# Shaping a nanobody against archaeal ribosomal protein S17

Target, archaeal 30S ribosomal protein S17: MMATCNDEKCFKHGSIKLRGGTIEGVVVSDKGRRTVIVERPLVKYISKYERSARRNSRIAAHNPDCIGAKEGDAVKISECRKLSRTKAWSVVEITKKAERGS

Starting nanobody: QVQLVESGGGSAQPGGSLRLSCAVSGSSFDPLLMGWFRQAPGKQRELVARIYMSDGGANYADSVKGRFTISRDNGWNTVYLQSNSLKPEDSAVYYCNVYAYDYRPDSIEEYWGQGTQVTVSS

This is the structural model for those sequences.
């Protein structure tokens, strides 16, 4: 009955404008409604403290239904206007789809 | 470039245990997500377990929950799969899988091991 993308916050089918450039990360959680948590390395850590624990950043991103990124996928995300208190990014592409078990 | 070294495969009796390990080496990359998939003859490759390298959060296939445990070392370059209570149905080639952030070209890259055989007698 409903189109797969009734999402007002979809950059393709809704009104959200992206700021351009993309970054890549891995989806670590897809449990939120139309929201994923994406992880990537924190750039500042990379070379200075080899023996220290590595640091990564986690970014909340809008997950349009027409994209439907899932936990374990590699994705590109792009910055957009603030969609909620913690969400100012949107998934724009799945670059590597995780193989799923069971 | 990136090298994956798998070990720990082999034969086991039903109810037995094996410990698989996968070590990743190379320069200019950070592993983010590591784990194992398996493929038995005539079947599709399936996820067994994977672990997020930053916090140790793990996912398991329903068929191995409670029997298999995935863990990581402090260096974030090696993962282990402790495979207990083995069943004939666990027989397969086990492949290490790594999603890593590669700084050349600033993207997520996927790497696969060559596979290690696990055989559980029936």
């Amino acid at each position: 009955m409903m189109a797969t993308c009734n999402d007002e916050k979809c950059f393709k089918h809704g009104s959200i404008k992206l700021r351009g450039g993309t970054i890549e990360g891995v989806v670590v959680s897809d449990k939120g409604r139309r929201t994923v948590i994406v992880e990537r390395p924190l750039v500042k850590y990379i070379s200075k403290y080899e023996r220290s624990a590595r640091r990564n950043s986690r970014i909340a991103a809008h997950n349009p239904d027409c994209i439907g990124a899932k936990e374990g996928d590699a994705v590109k995300i792009s910055e957009c206007r603030k969609l909620s208190r913690t969400k100012a990014w949107s998934v724009v592409e799945i670059t590597k789809k995780a193989e799923r078990g069971s | 470039q990136v090298q994956l070294v798998e070990s720990g495969g082999g034969s086991a009796q039903p109810g037995g245990s094996l410990r698989l390990s996968c070590a990743v080496s190379g320069s200019s990359f950070d592993p983010l997500l590591m784990g194992w998939f398996r493929q038995a003859p005539g079947k599709q490759r399936e996820l067994v377990a994977r672990i997020y390298m930053s916090d140790g959060g793990a996912n398991y296939a329903d068929s191995v929950k409670g029997r298999f445990t995935i863990s990581r070392d402090n260096g974030w370059n090696t993962v282990y799969l402790q495979s207990n209570s083995l069943k004939p149905e666990d027989s397969a080639v086990y492949y290490c899988n790594v999603y890593a952030y590669d700084y050349r070209p600033d993207s997520i890259e996927e790497y696969w091991g060559q596979g290690t055989q696990v055989t559980v007698s029936s």

The site spans target strands, including E24 to V28 and E39 to P41, and nearby loops holding R54, E71 and E99. Numbering runs sequentially along each chain, with no antibody scheme. All structures and binding outcomes here come from computed models, not measurements. Each variant is compared with the parent, the best design so far.

## CDR3 and its partners

Problem: Binder Y99 rests on target V26 and A74, and binder S107 grazes target E24. With Y99I and S107Y, variant and parent are predicted to bind about equally. True or false?

Solution: False; predicted binding is worse. The variant cannot be placed reliably. Isoleucine may lack tyrosine's reach, or the new ring at 107 may crowd the strand.

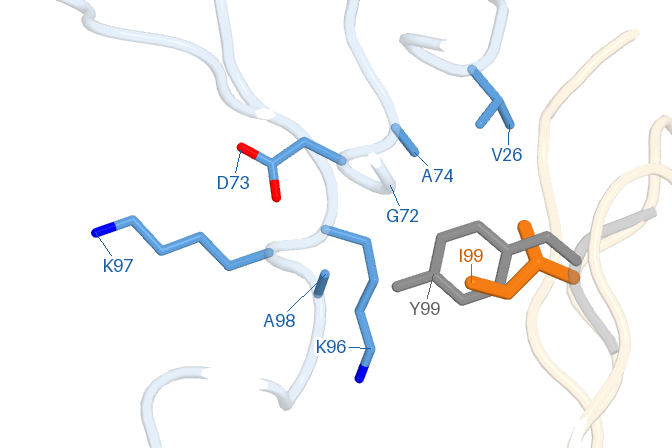
Y99I near target V26 and A74, with the old side chain gray, the new one orange and target residues blue. Throughout, dashed lines are the polar contacts of just the one model drawn; the text goes by what most predictions agree on, which may be fewer bonds.

Problem: Binder E110 lies against target K96. Would E110Q with Y99H, at the V26 and A74 contact, beat the parent?

Solution: Probably not; it is predicted to fall short. No dependable pose emerges. Histidine may be too short at 99, though E110Q could share the blame.

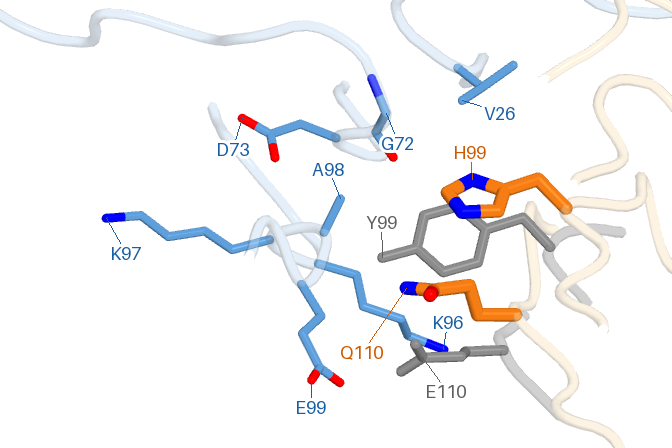
Y99H and E110Q near target V26, K96 and E99.

Problem: Binder D55 forms a salt bridge with target R58, and binder Y103 leans on target P41 and I46. What verdict would you give D55A with Y103D?

Solution: Unfavourable; predicted binding goes down. The pose is uncertain, but alanine cannot pair with arginine, and aspartate seems ill suited to a nonpolar patch.

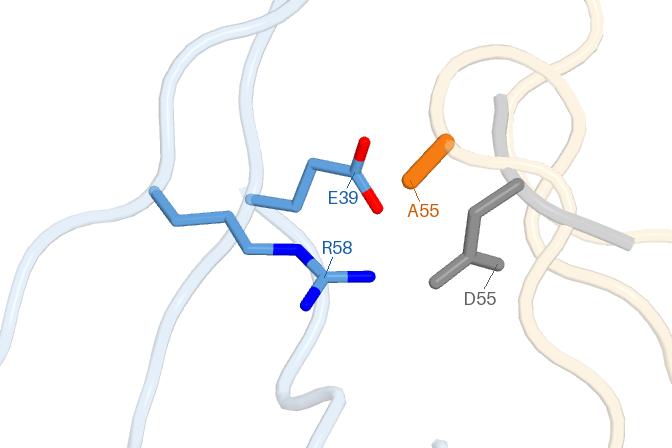
D55A near target E39 and R58.

Problem: Binder P31 only brushes target R54. Does P31G with Y103L, at the P41 and I46 patch, push affinity up or down?

Solution: Down, by prediction, with no settled pose. Leucine stays nonpolar, so the ring's shape may matter, though glycine could also loosen CDR1.

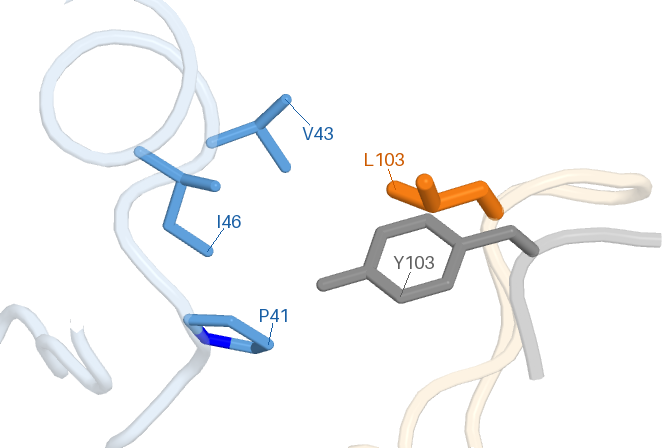
Y103L near target P41, V43 and I46.

Problem: Binder R50 skims target G72 and A98. Binder Y101 hydrogen-bonds to target R40 and covers R40 and P41. R50F with Y101K leaves predicted binding about equal. True or false?

Solution: False; the variant is expected to bind worse. Its placement is unclear. Lysine would put a positive charge beside target R40, a plausible cost, though R50F may contribute.

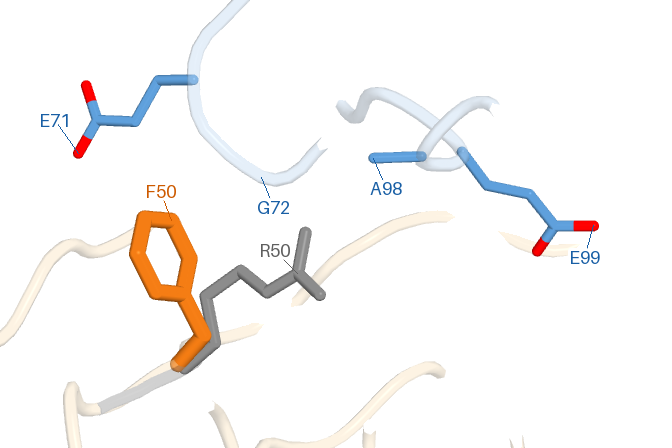
R50F, overlaid on the parent's pose, near target E71, G72 and A98.

## CDR1 and the surface around target P41

Problem: Binder L32 nestles against target V26 and P41, and binder Y103 also touches P41. Would L32F with Y103D outdo the parent?

Solution: Probably not; it is predicted to fall far short. No convincing complex forms. Phenylalanine may be too bulky here, compounding the loss of the ring at 103.

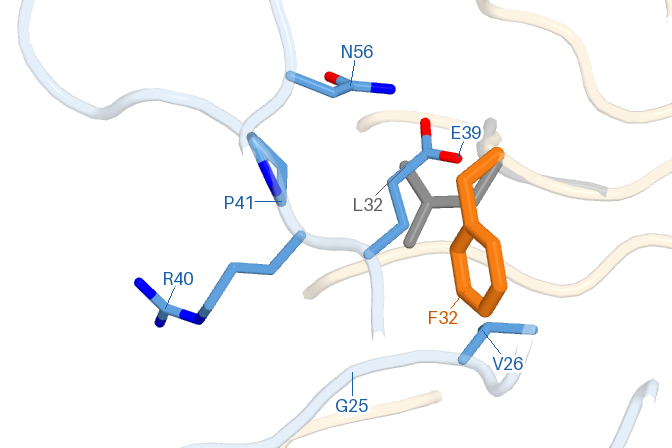
L32F, overlaid on the parent's pose, near target V26 and P41.

Problem: Binder D30 touches target P41 and pairs with target R54. How would you judge D30E with L32A, at the V26 and P41 contact?

Solution: Unfavourable; computed binding drops, and the pose is unresolved. Glutamate keeps the charge but lengthens its reach, while alanine probably leaves a nonpolar gap.

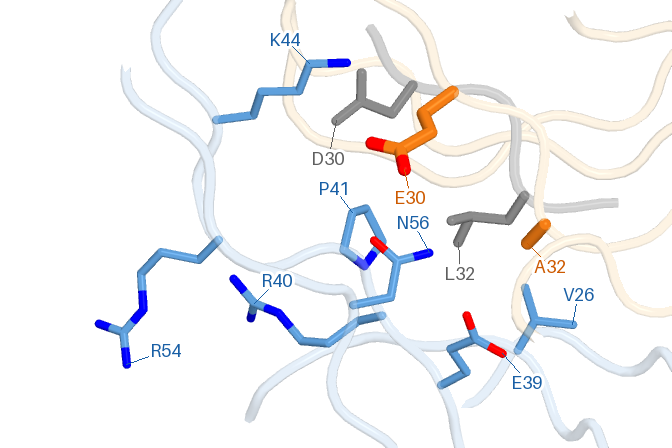
D30E and L32A near target V26, P41 and R54.

Problem: Binder Y52 hydrogen-bonds to the backbone of target V27 and sits on V28, while binder P31 grazes target R54. Which way do P31E and Y52W move affinity?

Solution: Down, the model suggests, without fixing a pose. Tryptophan may be too large, or CDR1 may miss proline's rigidity.

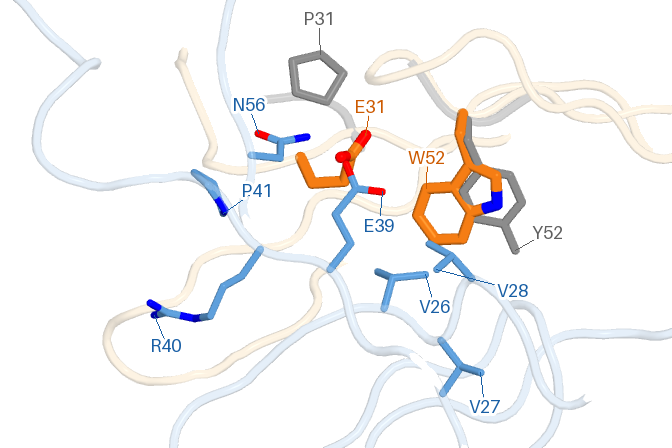
Y52W and P31E, overlaid on the parent's pose, near target V27, V28 and P41.

## The strands at target V26 and E39

Problem: Binder I108 lies across target E24, G25, V26 and A74, its backbone hydrogen-bonding to E24 and K96. Binder E109 brushes target K96. I108K with E109L is predicted to match the parent. True or false?

Solution: False; predicted binding is far worse, with no trustworthy pose. Lysine would bring charge into a largely nonpolar contact, the likelier cost given how little E109 touches.

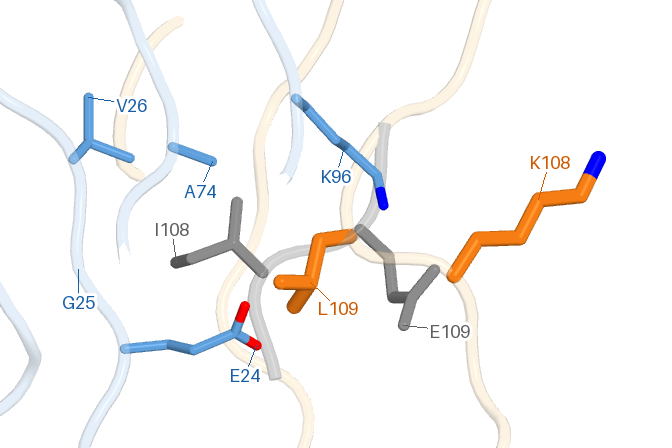
I108K and E109L, overlaid on the parent's pose, near target E24, V26, A74 and K96.

Problem: Binder S54 hydrogen-bonds to target E39 and R58, and binder P31 skims target R54. If built, would a variant with P31E and S54Y beat the parent?

Solution: Probably not; it is expected to bind far worse. Without a reliable pose the cause stays open, but every variant lacking P31 has lost ground, hinting that proline shapes CDR1.

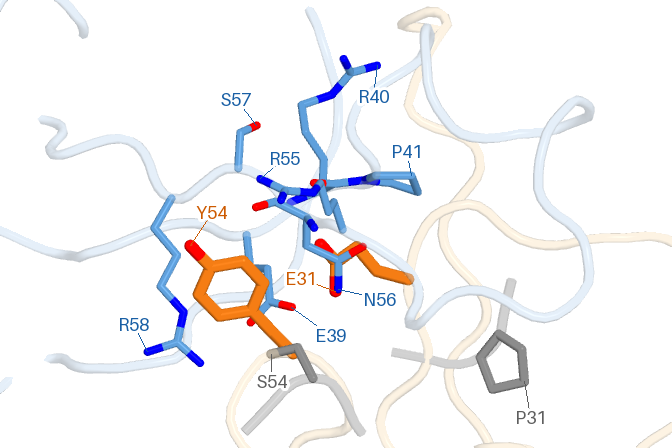
S54Y and P31E, overlaid on the parent's pose, near target E39, P41 and R58.

Problem: Binder L33 rests on target G72, and binder E109 lightly touches target K96. What is your verdict on L33I with E109Q?

Solution: Neutral; predicted binding is flat, and the parent stays. Binder I33 shifts to target V26, and Q109 makes no lasting contact. Binder Y52 trades its bond to target V27 for one to E71, and binder Y103 reaches target K44. Gains and losses may cancel.

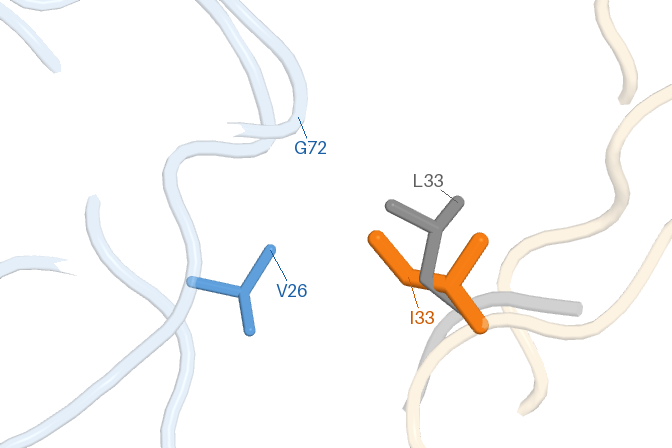
L33I near target V26 and G72.

Problem: Binder Y52 bonds to the backbone of target V27 and touches V28. Binder I108 covers target E24 to V26 and A74. Do Y52F and I108V raise or lower affinity?

Solution: They raise it, by prediction, and this variant becomes the parent. Binder F52 loses the hydrogen bond but lies against target V28 and E71. V108 covers the same residues as isoleucine, keeping the backbone bond to E24 but not to K96. Binder Y99 gains target K96, while binder W112 leaves target E99. Slightly smaller side chains may seat better, though the contacts do not clearly explain the gain.

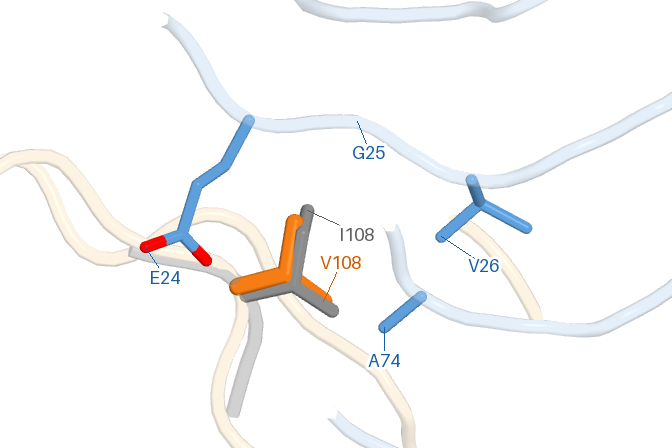
I108V near target E24, G25, V26 and A74.

## Around target R54 and R58

Problem: Binder L32 touches target V26 and P41, and binder S54 bonds to target E39 and R58. L32P with S54N is predicted to equal the new parent. True or false?

Solution: False; computed binding is far worse, and the pose is undetermined. Proline may distort CDR1 while removing leucine's nonpolar contact, though asparagine's part is unknown.

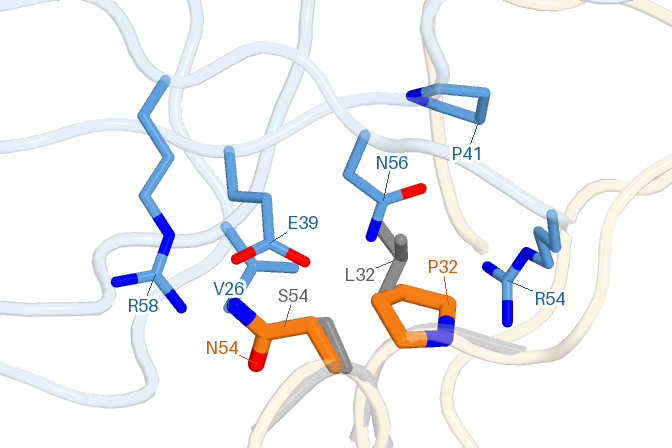
L32P and S54N, overlaid on the parent's pose, near target V26, E39, P41 and R58.

Problem: Binder D30 lies against target P41 and R54, forming a salt bridge with the arginine. Binder S107 grazes target E24. Would D30A with S107D surpass the parent?

Solution: Probably not; it is predicted to fall far behind, with no firm placement. Alanine cannot keep the salt bridge, and aspartate at 107 may repel target E24.

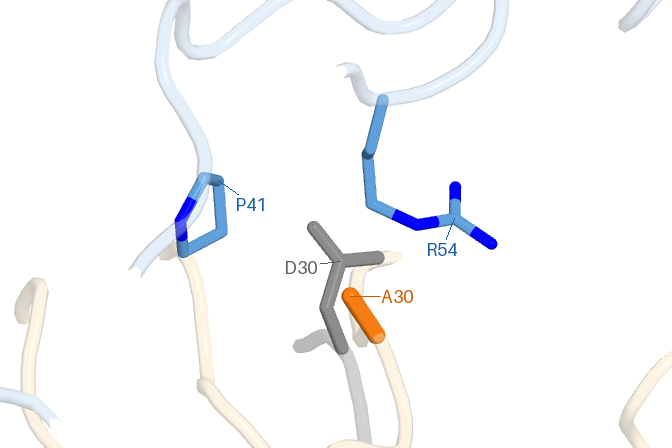
D30A near target P41 and R54.

Problem: Binder S54 bonds to target E39 and R58, and binder D55 pairs with R58. How would you rate S54D with D55Y?

Solution: Neutral; modelled binding holds level, and the parent stays. Binder D54 takes over the R58 salt bridge and touches target N56, bonding to its backbone, but sits near the like charge of E39. Y55 only skims the target, and binder F52 adds target V26. Moving the acid seems to preserve the pairing, with repulsion perhaps offsetting the new contacts.

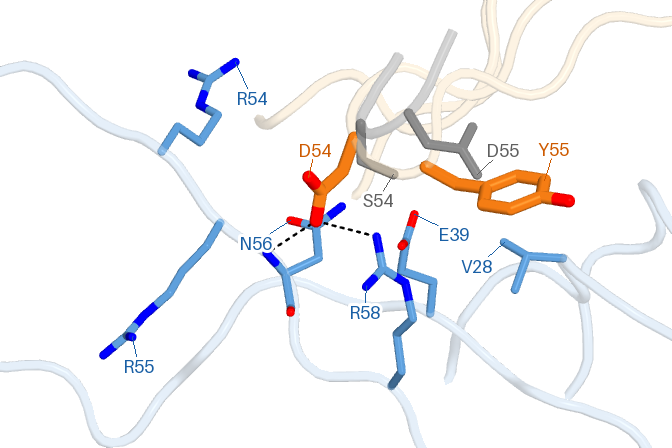
S54D and D55Y near target E39, N56 and R58.

## Around target E71 and K96

Problem: Binder G57 has no lasting target contact, and binder Y99 rests on target V26, A74 and K96. In your opinion, do G57R and Y99R push affinity up or down?

Solution: Up, the model predicts, and both are carried forward. Binder R57 forms a salt bridge with target E71 and bonds to the V28 backbone. R99 leaves V26 and A74, still touches K96, and bonds to the backbones of target G72, K96 and K97. Binder D30 no longer lies against target R54 but keeps its salt bridge. Arginine's long reach and hydrogen-bond donors probably suit these acceptors, though neither replacement is tested alone.

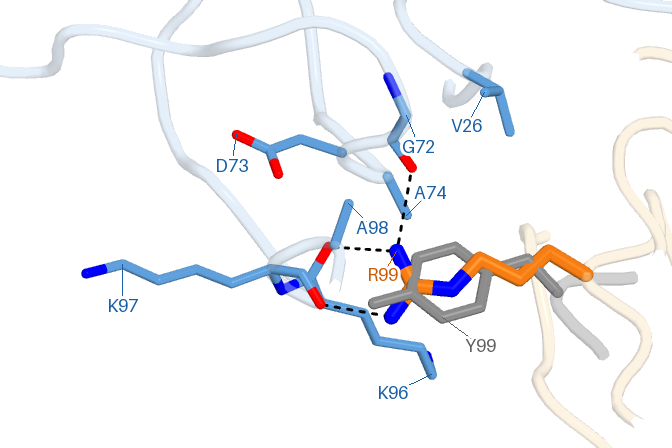
Y99R near target G72, K96 and K97.

Problem: In this parent, binder S54 bonds to target E39, and binder E110 lies against target K96. S54Y with E110F leaves predicted binding about equal. True or false?

Solution: False; the variant is predicted to bind better and becomes the parent. Binder Y54 spreads over target E39, R54, R55 and N56, bonding to the R55 backbone. F110 covers target A74 and K96. Binder R50 gains a salt bridge with target E71, while R99 loses K96 and K97. Both rings probably bury more surface. S54Y fared badly alongside P31E, which suggests that its earlier partner, or the earlier parent, was the trouble.

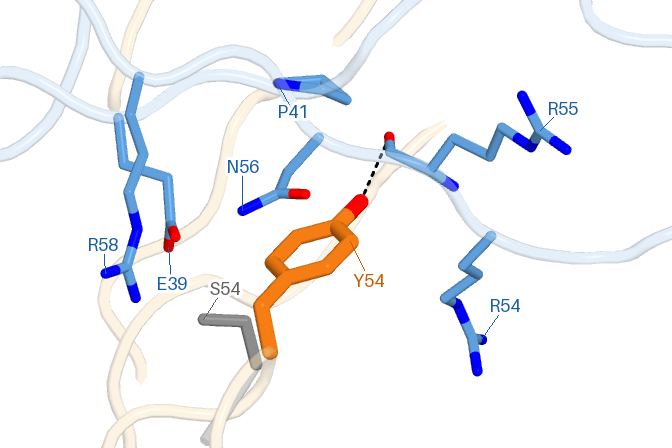
S54Y near target E39, R54, R55 and N56.

## The interface as a whole

The best design overall: QVQLVESGGGSAQPGGSLRLSCAVSGSSFDPLLMGWFRQAPGKQRELVARIFMYDGRANYADSVKGRFTISRDNGWNTVYLQSNSLKPEDSAVYYCNVRAYDYRPDSVEFYWGQGTQVTVSS

It carries Y52F, S54Y, G57R, Y99R, I108V and E110F. It is predicted to bind far better than the start, with a confidently modelled interface.

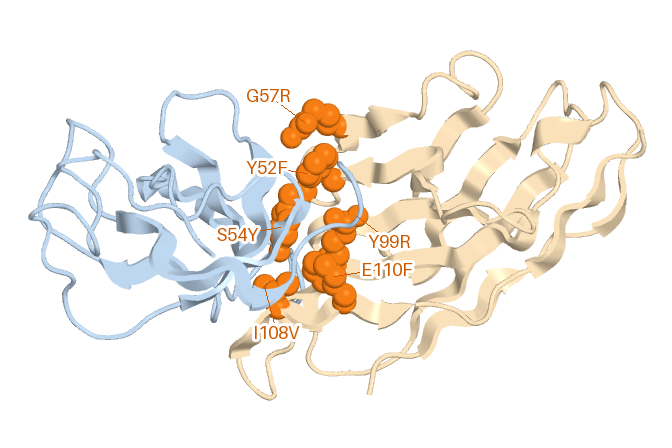
The final complex, with the target pale blue, the binder pale orange and side chains that differ from the start as orange spheres.

The predictions favor nonpolar cover over target V26, V28, P41 and A74: leucine at binder 32, phenylalanine at 52 and 110, valine at 108, and tyrosine at 101 and 103. Tyrosine at binder 54 suits the surface around target N56. They also favor matched charges, with binder D30 facing target R54, D55 facing R58, R45 facing E99, and R50 and R57 facing E71. Arginine at binder 99 reaches the backbones of target G72 and S102.

They argue against replacing binder P31, L32 or Y103, putting lysine at 101 or 108, or leaving target R54 or R58 without an acidic partner. Because every replacement came paired with another, these single-position preferences remain inferences.